Q: The target is a nuclear transport factor 2 family protein from Chloroflexota.

Target sequence: MNNSVEEATESYYRWLHAFNSRDIDGMLEEMHFPHIRISGQNEIQVWNSRDDQIVRHDGMTERLRSEDWIQTVTSDLRAVQEGPDKVHLAMTQHRRNREGRNYNIFDTLWIFTREHGKWGVRFRSSFQFGSSEVGSDGN

Starting minibinder: MMSPREIRDAAKILRARGRFLERRIEELEAAGSSPSSPAYQQARRELDEVEQELREIERDHGIDVESFLASLQ

A model of the two together, with the target as the first chain:
């Protein structure tokens, strides 16, 4: 039985929980490297290794805090293409502040792959606009 | 109107989210978190929402999700 959509979805929610907790180790567990992102401005961003994600993590945390961010939530998550070792998940992400308002909302496509028995995100393409776009501030 | 593929994908997504939330609750319990803690209550609310959405899919499409997903169709 092919459980690829379910496994990629569980990996996504583990990543999201780690992201919301600012838990770098939890995020790394759900990522493949090199990791590639196409930003909302069509810039190609590359994390060649876990170390690249690690060195950029605190900068992103500071950026999120400057926006009064407390969590990112997901809506309209769906598998748009699937295979036994690759799943394309499309969703809308909502950055929420302490007052519960969704102040930054964007569509994004995540490509998960199963490599050596492990699911992780390899690619992201986001329609994110605004000051806290991950790729724009990944330094 | 959702196609059969769209129904399958929606049900798979909801079930996967539910499994994640169940595991999250188990982890919180193992760590000694109170059922009244904000993290526990949030995970519980989200799981309730997932279960409600699954029941709506079952009602709207006349299916039992576990049987439907177990099929190879």
């Amino acid at each position: 039985m092919n459980n690829s959509v379910e496994e990629a979805t569980e990996s996504y929610y583990r990543w999201l929980h780690a992201f919301n907790s600012r838990d770098i180790d939890g995020m790394l567990e759900e990522m493949h490297f090199p990791h590639i992102r196409i930003s909302g401005q069509n810039e190609i961003q590359v994390w060649n290794s876990r170390d690249d994600q690690i060195v950029r993590h605190d900068g992103m945390t500071e950026r999120l805090r400057s926006e009064d961010w407390i969590q990112t939530v997901t809506s309209d998550l769906r598998a748009v293409q699937e295979g036994p070792d690759k799943v394309h998940l499309a969703m809308t992400q909502h950055r929420r502040n302490r007052e519960g308002r969704n102040y930054n909302i964007f569509d994004t496509l995540w490509i998960f792959t199963r490599e050596h028995g492990k699911w992780g995100v390899r690619f992201r393409s986001s329609f994110q606009f605004g000051s806290s776009e991950v790729g724009s501030d990944g330094n | 109107m959702m196609s059969p593929r769209e129904i399958r994908d929606a049900a798979k997504i909801l079930r996967a989210r539910g499994r994640f939330l169940e595991r999250r609750i188990e982890e919180l319990e193992a760590a000694g978190s109170s059922p009244s803690s904000p993290a526990y209550q949030q995970a519980r609310r989200e799981l309730d929402e997932v279960e409600q959405e699954l029941r709506e899919i079952e009602r709207d499409h006349g299916i039992d999700v576990e049987s439907f997903l177990a099929s190879l169709q």

A: Every structure here, and every rise, fall or standstill in binding, is computed rather than measured.

Q: What's the verdict on I13K with R17I, in the binder's first helix?

A: Unfavorable: much weaker predicted binding. In the parent sequence, I13 nestles against target V5, L77 and R78, and R17 rests on target Y13. The variant cannot be placed reliably, so its contacts are unknown. A charged lysine probably suits that largely nonpolar patch poorly, though either swap could be responsible.

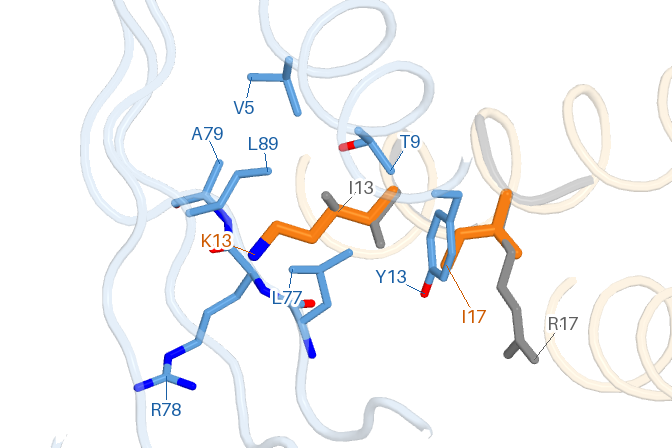
I13K and R17I laid onto the parent's pose near target V5, Y13, L77 and R78, with old side chains gray, new ones orange and target residues blue. Each close-up shows one of several predicted models, with close polar atoms joined by dashes; the text counts only contacts that most of the models share.

Q: Do R5K and R15E, in the same helix, help or harm?

A: They harm predicted binding badly. Binder K5 gains a salt bridge to target E82, but R15's bridge to target E6 disappears. Putting a glutamate near another glutamate plausibly costs more than the lysine brings.

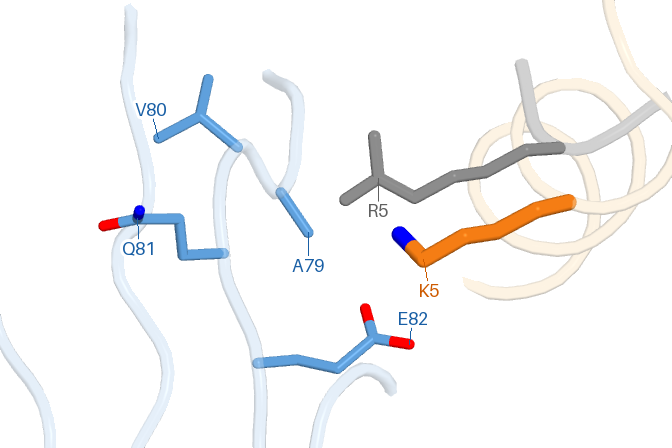
R5K beside target V80, Q81 and E82.

Q: Label R15H with A16V as gain, loss or neutral.

A: A predicted loss. Histidine, shorter and mostly uncharged, only grazes target E6, where R15 forms a salt bridge. Binder V16 adds target E10 to alanine's contacts with E6 and T9, but binder K12 comes away from target V5 and E6. The larger residue at 16 may be propping the helix off the surface.

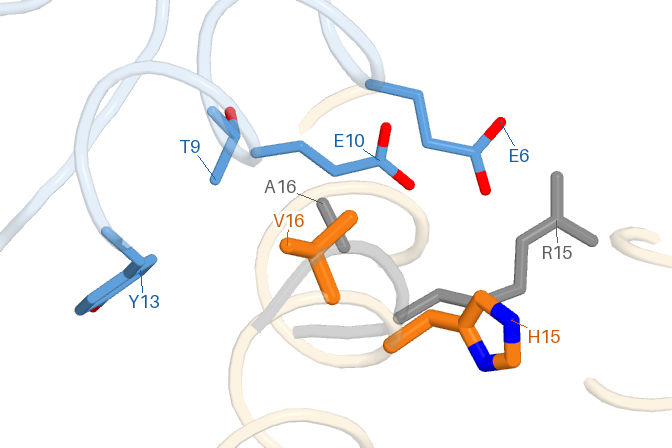
A16V and R15H with target E6, T9 and E10.

Q: Would R5A with L14A bind less well than the parent sequence?

A: No, about as well, by prediction. Neither first-helix position holds a steady target contact before or after, so trimming them appears to cost little. The parent stays.

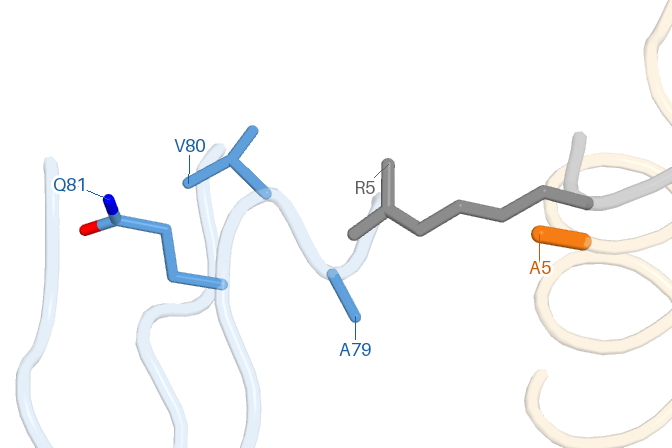
R5A near target A79, V80 and Q81.

Q: Assess whether R19Y with F20I damages binding.

A: It does; predicted binding suffers. Binder position 19 trades a salt bridge to target E6 for a tyrosine lying against E10. F20's ring spans Y13, R14 and H17 on the target's helix, whereas isoleucine reaches only E10 and Y13. Binder R23 also loses its bridge to target E10. Both charge pairing and ring coverage may matter.

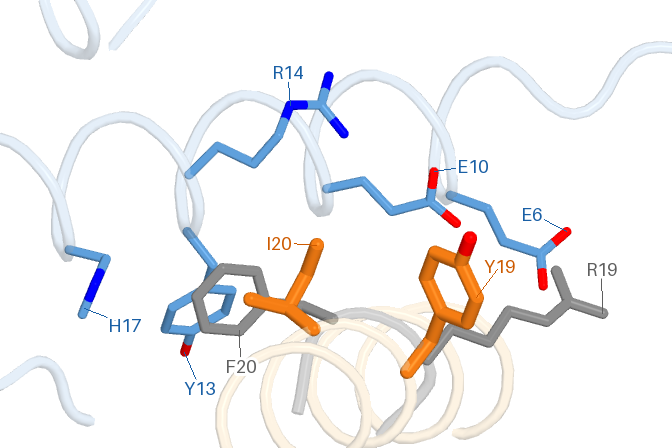
F20I and R19Y facing target E6, E10, Y13, R14 and H17.

Q: True or false: I13L with R24L strengthens binding.

A: False; predicted binding gets much weaker. Binder L13 keeps target L77 and R78 but exchanges V5 for T9. Further along the helix, L24 still touches target H17 but cannot make arginine's hydrogen bond. The drop is large for such modest contact changes, and could reflect isoleucine's particular shape, the missing bond or both.

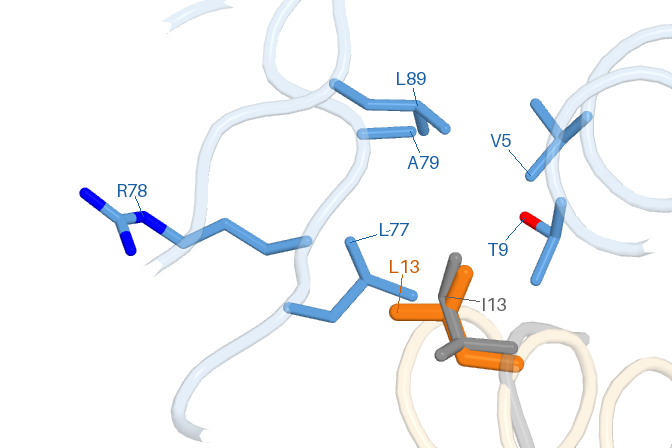
I13L among target V5, T9, L77 and R78.

Q: What's the verdict on A16M with R19E?

A: Strongly unfavorable in the prediction. Methionine touches target E10 as well as alanine's neighbors E6 and T9, while binder E19 gives up the salt bridge to target E6. The binder shifts position, perhaps because bulk at 16 and negative charge at 19 both sit awkwardly against this acidic stretch.

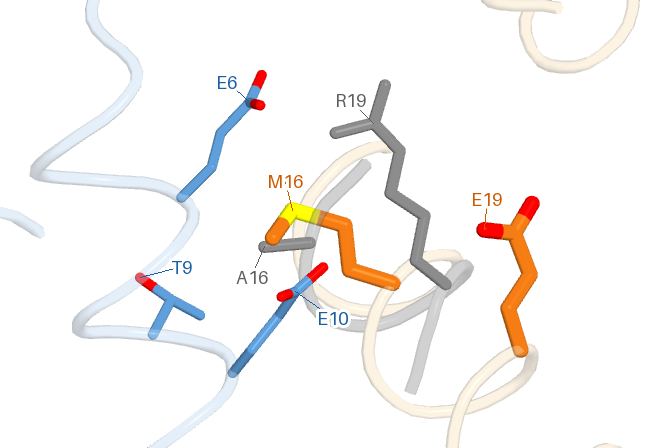
A16M and R19E opposite target E6, T9 and E10.

Q: Tell me plainly whether K12L with A16G helps or harms.

A: It helps predicted binding, and both swaps enter the parent sequence. Binder K12 lies against target V5 and E6; leucine lies against N3 and V5, a natural nonpolar partner for the valine. Glycine only skims target E6, T9 and E10, and binder R15 now rests against E6. Removing alanine's methyl may let the helices settle closer, but neither swap is tested alone.

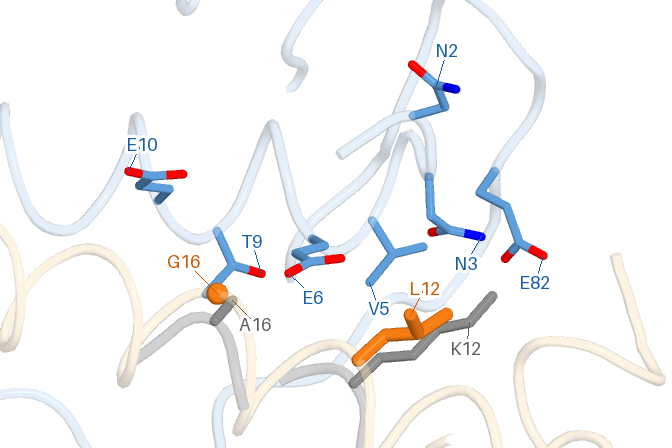
K12L and A16G with target N3, V5, E6, T9 and E10.

Q: Gain, loss or neutral for R23E with Q73R, the latter at the binder's C-terminal tip?

A: A large predicted loss. Binder R73 makes a new salt bridge to target E6, where glutamine has no steady contact. Position 23 goes from brushing target E10 to brushing H17. Those faint contacts explain little, though reversing the charge near E10 may be unfavorable.

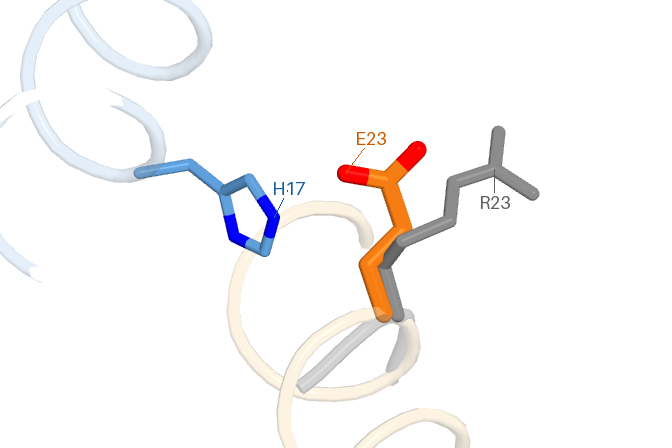
R23E near target H17, with the old binder laid onto the new pose.

Q: Would D9F with A11S, both in the first helix, bind less well?

A: No, it is predicted to bind better, and both swaps carry forward. Binder D9 holds a negative charge close to target E82. Phenylalanine removes that mismatch and lays its ring against target V5, A79 and E82, while binder L12 gains contact with target E6. Position 11 has no steady contact either way, so D9F is the likelier cause, though it is not isolated.

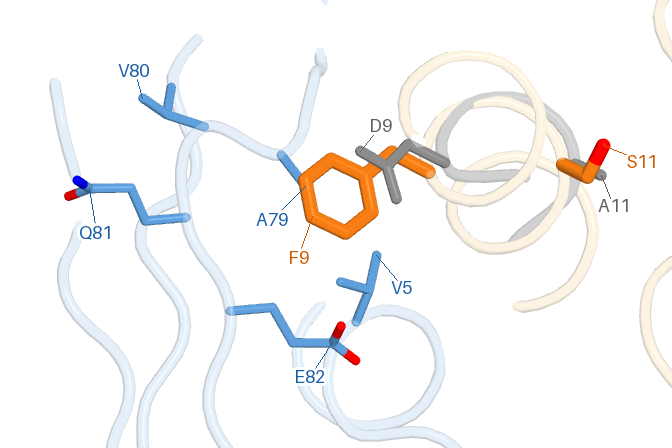
D9F and A11S with target V5, A79 and E82.

Q: Assess whether R8K with Q73H damages binding.

A: It doesn't; predicted binding is stable, and the parent stays. In the first helix, lysine preserves R8's salt bridge to target E82, suggesting either positive side chain serves. At the tail, histidine gives up only Q73's glancing contact with target M1 and N3.

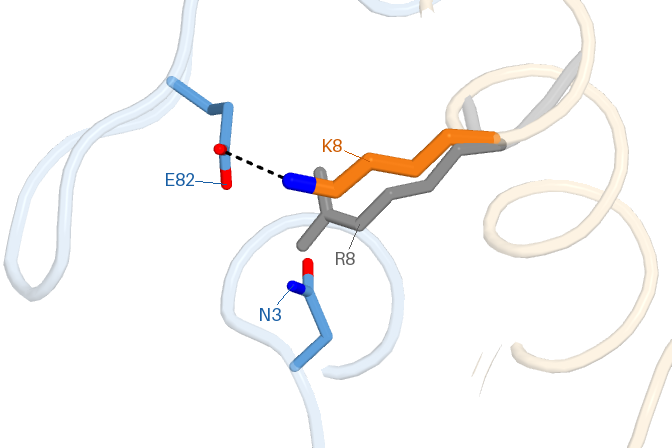
R8K with target N3 and E82.

Q: True or false: R5W with R19K strengthens binding.

A: False; it is predicted to be far weaker. In the current parent, binder R5 hydrogen-bonds to the backbone of target V80, and R19 lies across target E6 and E10, bridging to E6. Neither replacement holds a steady contact, the binder shifts, and its R23 loses a salt bridge to target E10. Positive charge alone may not suffice at 19, although R5W clouds that reading.

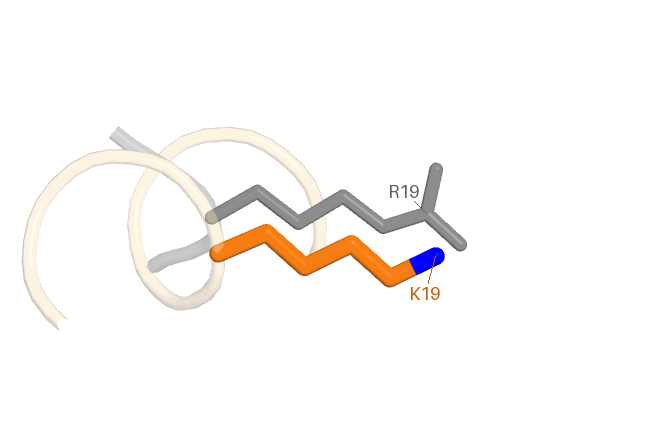
R19K with the old binder laid onto the new pose and no target residue close enough to draw.

Q: What's the verdict on R5T with F20M?

A: Unfavorable: much weaker modelled binding. Threonine loses binder R5's hydrogen bond to target V80. Methionine keeps F20's contacts with target Y13 and R14 but misses H17, perhaps because a flexible chain covers less than a flat ring. New hydrogen bonds from binder R19 to target N2 and binder R24 to target H17 do not compensate.

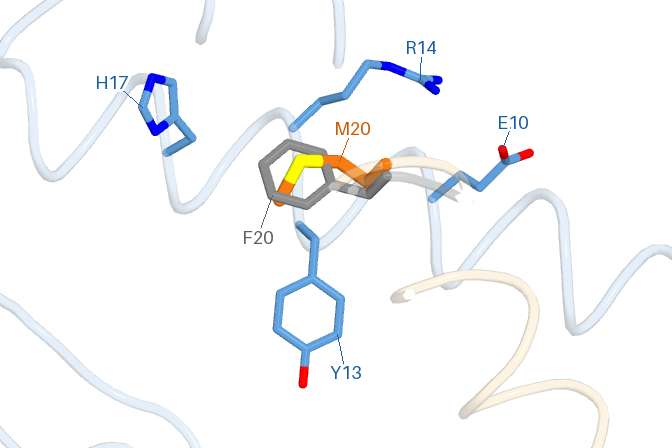
F20M against target Y13, R14 and H17.

Q: Does R5D with R15L help or harm?

A: It harms predicted binding. Aspartate cannot donate binder R5's hydrogen bond to target V80, and it brings negative charge toward the region of target E82. Binder L15 still touches target E6 but forms no salt bridge. This variant alone cannot tell those costs apart.

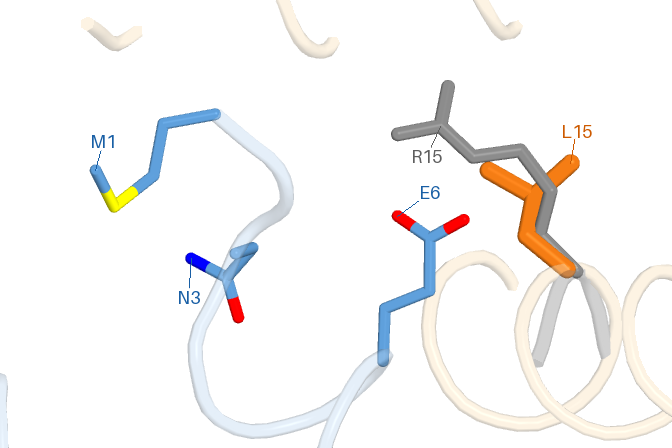
R15L near target M1, N3 and E6.

Q: Label I13N with F20E as gain, loss or neutral.

A: A heavy predicted loss, with no trustworthy placement on the target. In the parent, I13 fits among target V5, T9, L77 and R78, and F20 covers target Y13, R14 and H17. Making both polar probably strips away much of the nonpolar surface holding the binder in place.

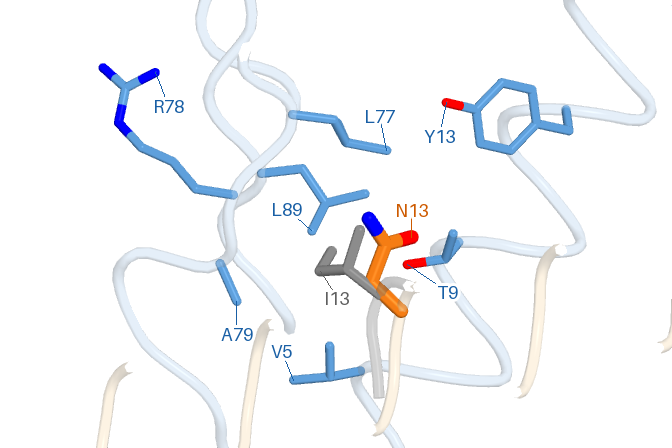
I13N laid onto the parent's pose near target V5, T9, L77 and R78.

Q: Would L12Q with R24K bind less well than the parent sequence?

A: Yes, less well, by prediction. Binder Q12 keeps target V5 and E6, trading contact with N3 for a hydrogen bond to N2's backbone. K24 adds a hydrogen bond to target H17. However, binder R15 loses its bridge to target E6, and R19 no longer lies against it. Added hydrogen bonds may be poor compensation for leucine's nonpolar fit.

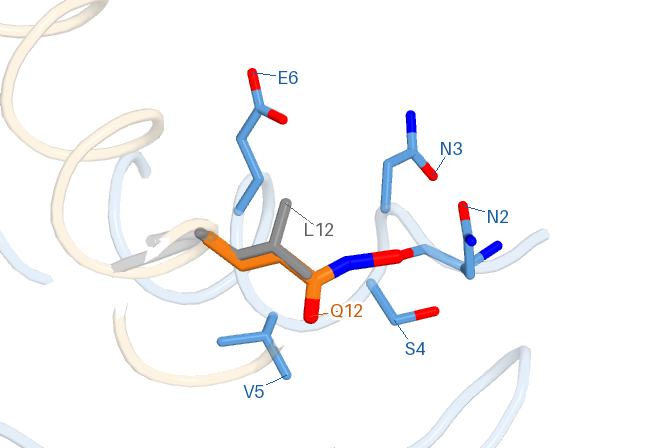
L12Q beside target N2, N3, V5 and E6.

Q: Assess whether R8K with R15L damages binding.

A: It doesn't; computed binding holds steady, and the parent stays. Binder K8 again bridges to target E82, and L15 touches target E6 without arginine's salt bridge. That bridge therefore looks dispensable here, which points to R5D as the likelier cost in its earlier pairing with R15L.

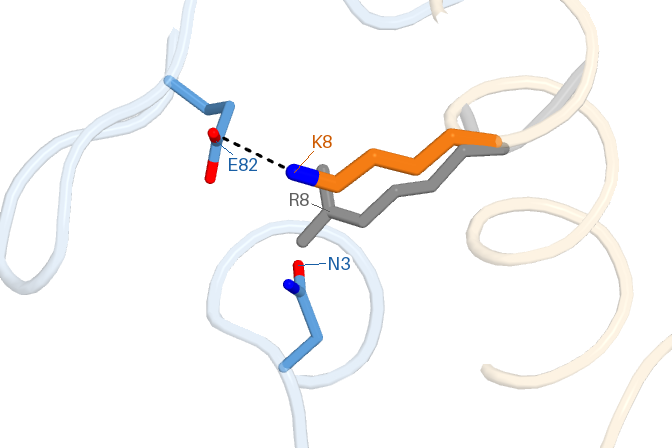
R8K near target N3 and E82.

Q: True or false: I13F with R17F strengthens binding.

A: False; predicted binding falls sharply, and no reliable bound arrangement emerges. A ring may be too bulky for binder I13's niche by target V5, T9, L77 and R78. The other ring replaces R17 against target Y13, and its share of the loss is unknown.

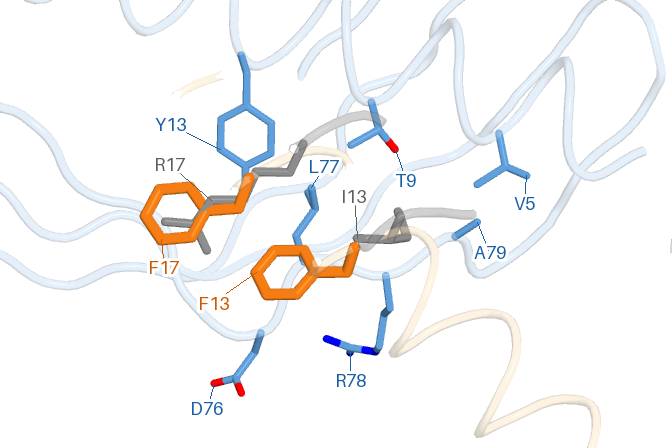
I13F and R17F laid onto the parent's pose near target V5, Y13, L77 and R78.

Q: What's the verdict on R15L with V65I, the latter in the binder's third helix?

A: Indifferent: no real predicted change, so the parent stays. Position 65 has no steady target contact with either side chain. Binder L15 again keeps touching target E6 without a salt bridge, supporting the idea that leucine is an adequate substitute there.

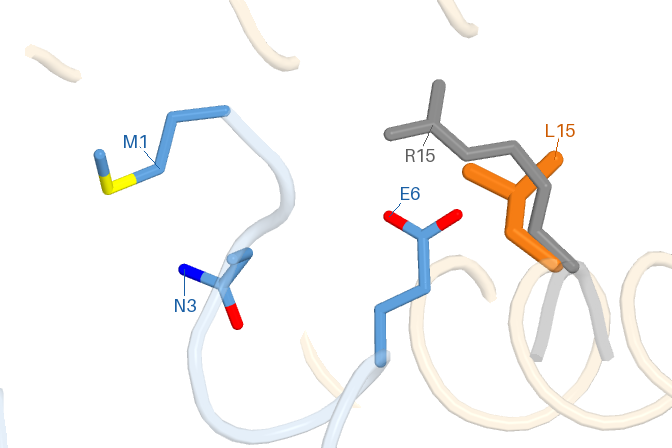
R15L with target M1, N3 and E6.

Q: Which design comes out best overall?

A: The one carrying D9F, A11S, K12L and A16G. It is predicted to bind far better than the start, with a confidently modelled interface.

Its sequence: MMSPREIRFASLILRGRGRFLERRIEELEAAGSSPSSPAYQQARRELDEVEQELREIERDHGIDVESFLASLQ

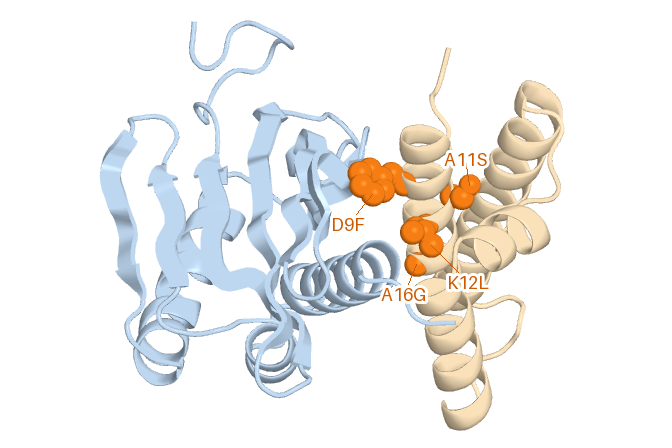
The whole final complex, with the target pale blue, the binder pale orange and side chains that differ from the start as orange spheres.

Q: What does this target want from a binder?

A: The predictions favor one helix bearing well-fitted nonpolar side chains with positive charges alongside, though paired swaps make each position's role an inference. Binder F9, L12 and I13 surround target V5, with F9 reaching A79 and I13 reaching L77 and R78. Position 16 seems best kept tiny, and an aromatic F20 covers target Y13, R14 and H17.

Around these, the favored binder has arginine or lysine at 8 for target E82, and arginines at 19 and 23 for target E6 and E10. Its R5 reaches the backbone of target V80, although alanine is tolerated before that bond appears. Binder R17 and R24 rest on target Y13 and H17, and position 15 accepts arginine or leucine.

The predictions argue against acidic residues at binder positions 5, 9, 15, 19 and 23, bulk at 16, and replacing I13 or F20, even with other nonpolar residues. A new salt bridge or hydrogen bond does not guarantee better predicted binding when the existing fit is disturbed.